Edits to a minibinder against a six-bladed beta-propeller

The target is a six-bladed beta-propeller from the FCB group.

Target sequence: MLFPLSIDAGPDGQIYVLDAGNARIQVFDAEGEYLTQWGHRGGGEDEFDFGLGLVPEDFAGSVAVDGEGYIYVAEVFNRRIAGFAP

Starting binder sequence: MRQVLRLYVEVDDDGNLWLYPSEDGENVYAIERRDDELYVYVFDDGDDPEPIYESREEAEEELREMYEEETDELEKALLGALMIVLRNLDAFLQ

Co-folded model of the target and the binder:
């Protein structure tokens, strides 16, 4: 995990972390145990670009989870939002 | 995870945001900034849209109500994406 910029909780208490430095979303249970992750750096489908650099200020992004479990990921510097079904 | 949505955000010279589901598609939302107020536009099939919102908090509340009432899966996802844009509005304007 590198430069986590955003976190949100799912409807079942799962924790979604925007791991900006690694261009991915990581998911943990309510006890903090790793469950899954997805994403890698790129501009295509299932790829993310939250920035690049040596300090947190070089990155930007946000993750949100709605009450039905849909996950929204903002790539602020790429000016796009990706939505994922649970 | 299964990606079901991608929403593009463009910022015009006046700082207004235009949101669309494809690079060459029609806009589905716009966010206009006037003074200290926000006006959020939800476009449908050719009709002039709008609720008018006066603050970020009011826009988020109105969108949440629209989201909760919406039954179409894609339309709900689009409303969810719009709410995340509003949550991050200052960052998109940098």
């Amino acid at each position: 995990m590198l430069f986590p910029l955003s976190i949100d909780a799912g409807p079942d208490g799962q924790i979604y972390v925007l791991d900006a430095g690694n261009a991915r979303i990581q998911v943990f249970d309510a006890e903090g145990e790793y469950l899954t992750q997805w994403g890698h750096r790129g501009g295509g489908e299932d790829e993310f670009d939250f920035g690049l650099g040596l300090v947190p200020e070089d990155f930007a992004g946000s993750v949100a989870v709605d009450g039905e479990g849909y996950i929204y990921v903002a790539e602020v510097f790429n000016r796009r939002i990706a939505g994922f079904a649970p | 995870m299964r990606q079901v949505l991608r929403l593009y955000v463009e910022v015009d010279d006046d700082g207004n945001l235009w949101l669309y589901p494809s690079e060459d598609g029609e806009n589905v939302y716009a966010i206009e900034r006037r003074d200290d107020e926000l006006y959020v536009y939800v476009f449908d099939d050719g009709d002039d849209p709008e609720p008018i919102y006066e603050s970020r908090e009011e826009a988020e509340e109105e969108l949440r109500e629209m989201y909760e009432e919406e039954t179409d899966e894609l339309e709900k996802a689009l409303l969810g994406a719009l709410m995340i844009v509003l949550r991050n509005l200052d960052a998109f304007l940098q």

All structures and binding outcomes described here are computed predictions, and none comes from an experiment.

Round 1. Val4Tyr, in the binder's first strand, reduces predicted binding relative to the starting design. Val4 pairs its backbone with target Gly83 and rests against target Tyr70 and Phe84. The variant cannot be placed reliably on the target, so its contacts are unknown, but an aromatic ring may be too bulky here.

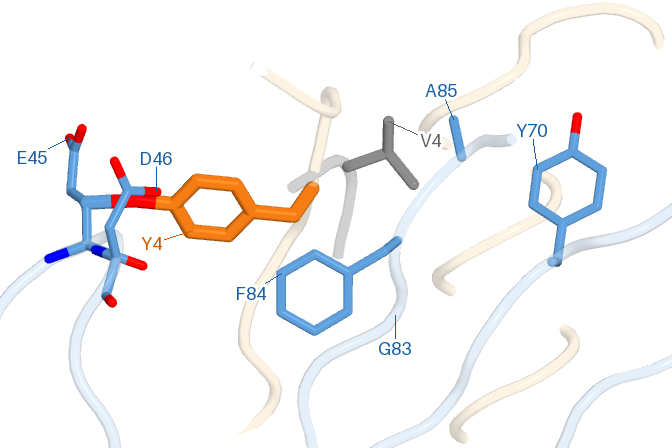
Val4Tyr near target Tyr70, Gly83 and Phe84, with the old side chain in gray, the new one in orange and target residues in blue. The close-ups each come from a single predicted structure, whose polar contacts are dashed; the description keeps to bonds found in a majority of the models.

Round 2. With Gln3Asp, in the same strand, predicted affinity falls. Gln3 lies against target Glu45 and Phe84 and hydrogen-bonds to the backbone of target Asp46. No dependable binding mode emerges for the variant. Aspartate plausibly lacks the reach for these contacts while bringing negative charge close to an acidic loop.

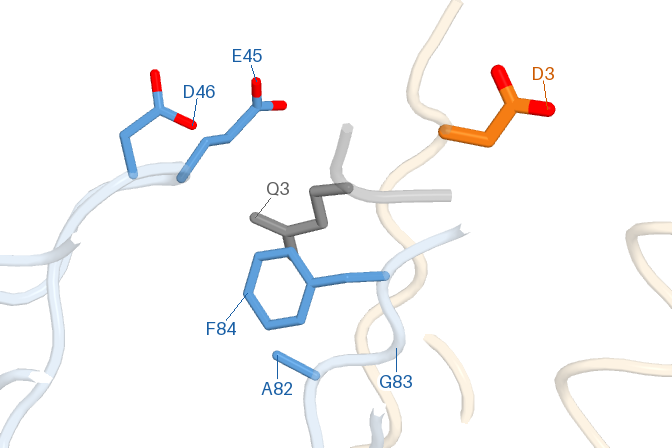
Gln3Asp beside target Glu45, Asp46 and Phe84.

Round 3. Tyr67Ile, in the binder's first helix, scores below the starting design. Tyr67 touches target Asp66 and forms a hydrogen bond with it. An isoleucine side chain cannot make that bond, which may explain the result, although the modelled complex is too uncertain to show new contacts.

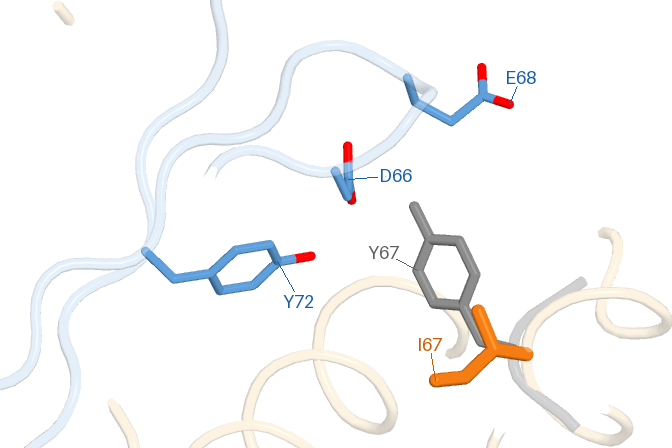
Tyr67Ile with target Asp66, Glu68 and Tyr72.

Round 4. Asn88Glu, in the second helix, leaves predicted binding essentially unchanged and is not kept. Glutamate retains the hydrogen bond to target Ser62 and also packs against it, and binder Arg87 gains a bond to the same serine. Binder Ala91 and Phe92 lose contact with target Val76, so polar gains may be offset by lost hydrophobic packing.

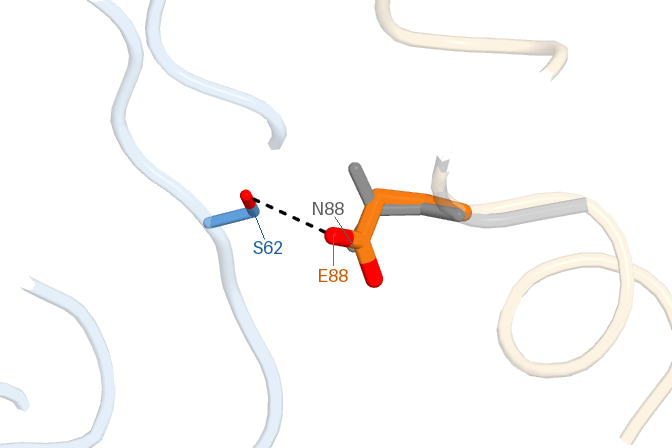
Asn88Glu next to target Ser62.

Round 5. Predicted binding is reduced by Leu5Asn, in the first strand. Leu5 sits against target Gly83 and pairs with its backbone, whereas the variant has no trustworthy placement. Asparagine is polar and generally a poor strand former, and either property could unsettle this pairing.

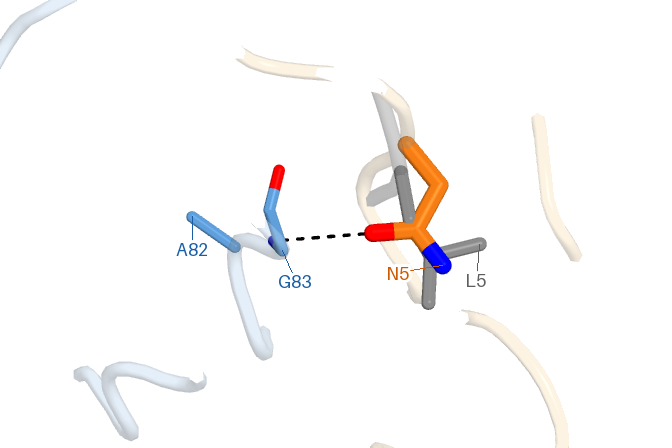
Leu5Asn alongside target Ala82 and Gly83.

Round 6. Ile84Leu, in the second helix, improves predicted binding and gives the best design so far. Isoleucine contacts target Ser62, Ala64, Tyr72, Ala74 and Ile81. Leucine gives up Ser62 and Ala64 and adds target Val73, suggesting that branching farther from the backbone fits this hydrophobic sheet surface better. Elsewhere, binder Arg6 comes against target Glu45, and binder Gln3 loses its bond to target Asp46.

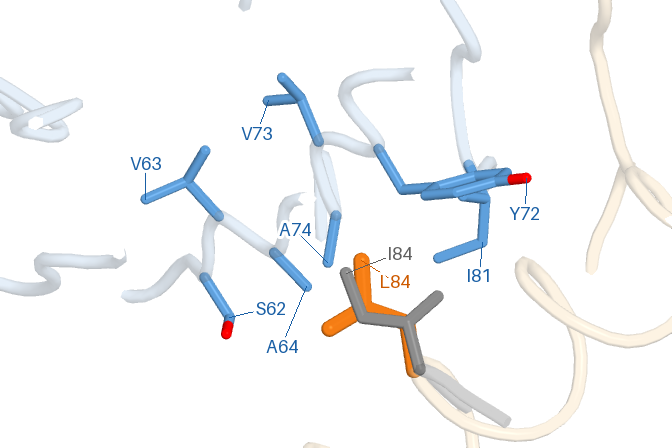
Ile84Leu among target Ser62, Ala64, Tyr72, Val73, Ala74 and Ile81.

Round 7. Gln3Glu scores about level with the best design so far and is not carried forward. Both side chains lie against target Phe84, and their similar length probably preserves that contact. Since glutamate is tolerated, charge alone seems unlikely to explain the aspartate result, though that edit was made before Leu84 was present.

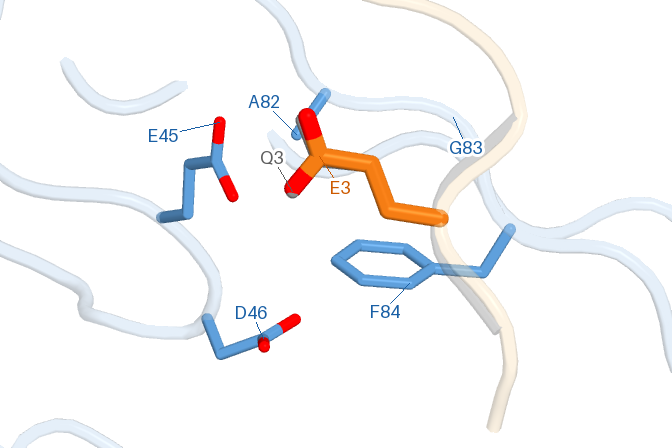
Gln3Glu near target Glu45, Asp46 and Phe84.

Round 8. With Gln3Leu, predicted affinity rises sharply, and the edit joins Ile84Leu in the best design so far. Leucine keeps the contact with target Phe84 and adds target Ala82. Binder Arg6 also gains a hydrogen bond to the backbone of target Glu47, a salt bridge with target Glu75 and packing against Ala82. A nonpolar side chain probably suits the Phe84 surface better and may seat the strand so that Arg6 can reach these partners.

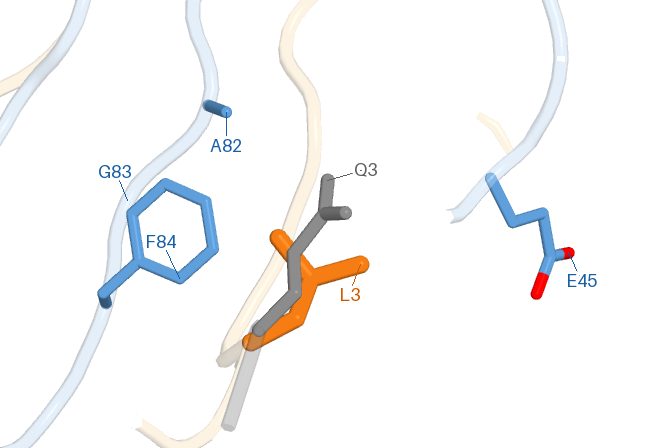
Gln3Leu with target Glu45, Ala82 and Phe84.

Round 9. Leu5Met scores above the best design so far and is retained alongside Gln3Leu/Ile84Leu. Position 5 makes the same backbone hydrogen bond to target Gly83 before and after, while neighbouring binder Val4 gains packing against that glycine. Flexible, nonpolar methionine may let the strand settle closer, although no contact of its own side chain accounts for the gain.

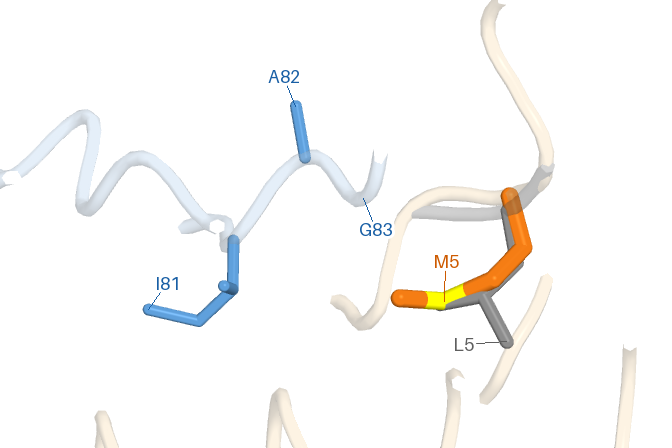
Leu5Met beside target Ile81, Ala82 and Gly83.

Round 10. Met1Ser, at the binder's N terminus, greatly reduces predicted binding. Methionine spans a hydrophobic patch formed by target Trp38, Ile71 and Phe84. Serine still touches the aromatic residues but no longer reaches Ile71, and its small polar side chain probably leaves much of the patch uncovered.

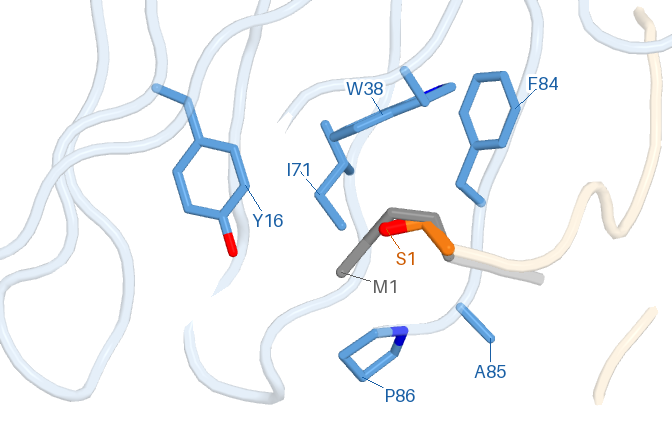
Met1Ser near target Trp38, Ile71 and Phe84.

Round 11. Predicted affinity falls steeply with Arg2Asn, at the start of the first strand. The backbone hydrogen bond to target Ala85 survives, but packing against that residue disappears. Binder Val4 loses its packing on target Gly83 and Ala85, and binder Arg6 its bond to target Glu47, while binder Met5 picks up target Tyr72. These changes suggest a less favorable seating of the whole strand.

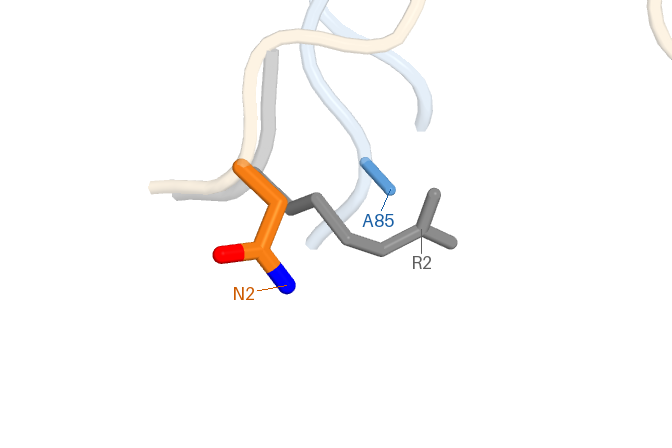
Arg2Asn next to target Ala85.

Round 12. Val9Ile, farther along the first strand, scores below the best design so far. Both residues pair with the backbone of target Arg79 and pack against it, so the contacts do not explain the difference. The extra methyl group may be awkward to accommodate.

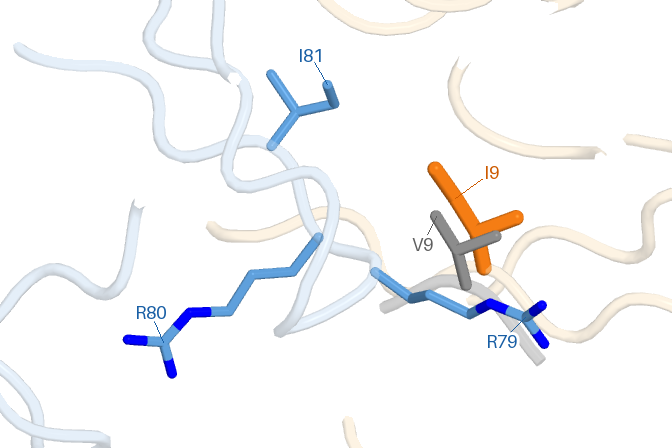
Val9Ile alongside target Arg79, Arg80 and Ile81.

Round 13. Glu23Asp, in a binder loop, reduces predicted binding. The edit shortens the side chain while preserving its charge. Neither residue makes a lasting contact with the target, and the interface offers no explanation.

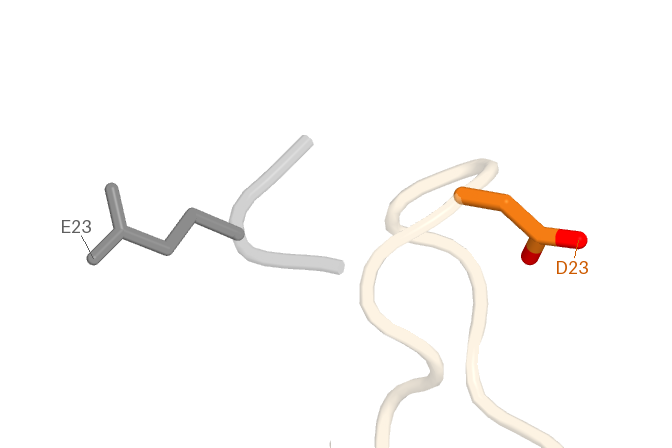
Glu23Asp with the old binder laid onto the new pose and no target residue close enough to draw.

Round 14. Ala81Ile, in the binder's second helix, scores far below the best design so far. The alanine touches target Ile81, and its replacement also reaches target Tyr72. Binder Lys76 gains a salt bridge with target Glu68, but binder Tyr67 loses packing on Tyr72, binder Glu73 its hydrogen bond to target Tyr70, and binder Val4 its packing on target Gly83. The larger side chain may act as a wedge that displaces surrounding contacts.

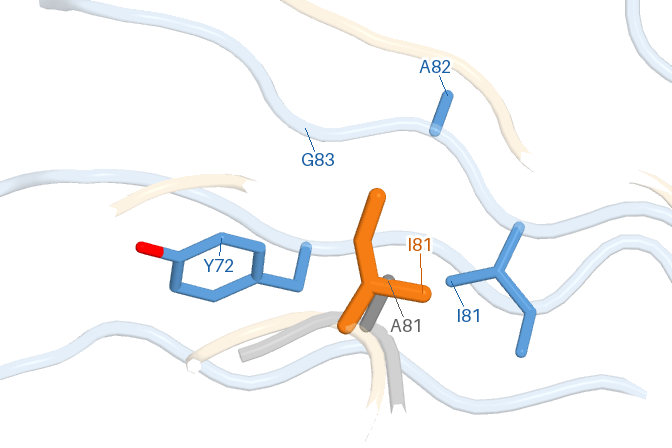
Binder edit Ala81Ile with target Tyr72, Ile81 and Gly83.

Round 15. Predicted binding is strongly reduced by Leu74Glu, also in the second helix. Neither side chain contacts the target consistently, yet binder Arg6 loses its interactions with target Glu47, Glu75 and Ala82. The effect appears indirect, perhaps because a charge in place of leucine disturbs the binder's own packing.

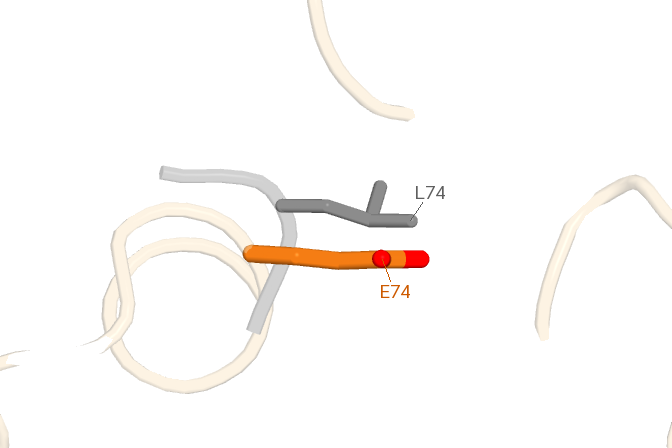
Leu74Glu, with no target residue near enough to be shown.

Round 16. Arg2Met brings a large fall in predicted affinity. Like asparagine, methionine keeps the backbone bond to target Ala85 but loses the packing. Binder Val4 shifts its packing from target Gly83 to Tyr70, binder Met5 gains target Tyr72 and Gly83, and binder Arg6 loses its bonds to target Glu47 and Glu75. Both a short polar and a long nonpolar replacement fare poorly, so arginine's charge or particular shape may help position the strand.

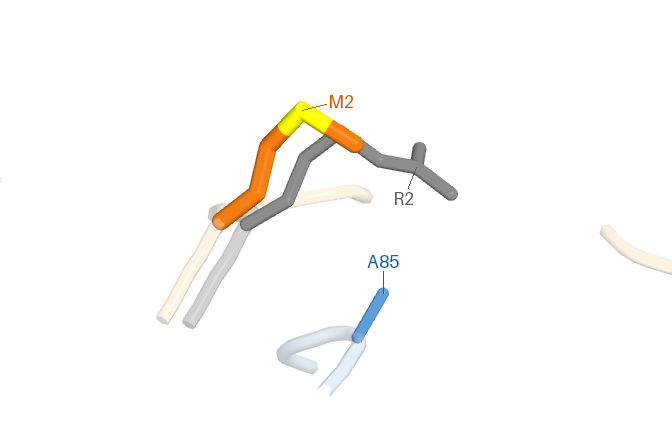
Arg2Met beside target Ala85.

The best design overall comes from round 9 and carries Gln3Leu/Leu5Met/Ile84Leu. Its predicted binding is greatly improved over the start, and its interface is modelled with confidence.

Final binder sequence: MRLVMRLYVEVDDDGNLWLYPSEDGENVYAIERRDDELYVYVFDDGDDPEPIYESREEAEEELREMYEEETDELEKALLGALMLVLRNLDAFLQ

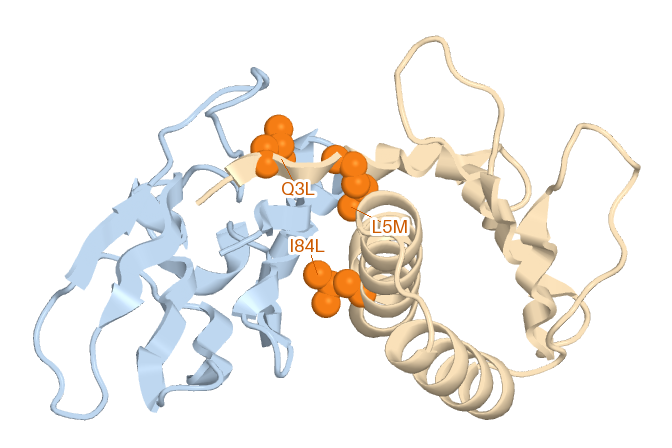
The final complex, with the target in pale blue, the binder in pale orange and the side chains changed by Gln3Leu/Leu5Met/Ile84Leu as orange spheres.

The predictions favor a binder strand that extends the target's sheet, with binder positions 2, 4, 5, 7 and 9 pairing with the backbone of target Ala85, Gly83, Ile81 and Arg79. They favor nonpolar side chains along this segment: methionine at 1 over target Trp38, Ile71 and Phe84, leucine at 3 against Phe84, methionine at 5, and compact valines at 4 and 9. Arginine is preferred at 2. Binder Arg6 is never edited, but its bonds to target Glu47 and Glu75 appear with the largest predicted gain and are disrupted in several large losses.

On the second helix, the predictions favor leucine at 84, against target Tyr72, Val73, Ala74 and Ile81, with a small residue at binder position 81. Binder Phe92 covers target Val76, Arg79 and Ile81, while binder Tyr67, from the first helix, and Glu73 supply hydrogen bonds to target Asp66 and Tyr70, respectively. The predictions disfavor short polar residues at binder positions 1, 2, 3 and 5, added bulk at 4, 9 and 81, and isoleucine in place of Tyr67. They also favor keeping binder Leu74 and Glu23, even though neither makes steady contact with the target.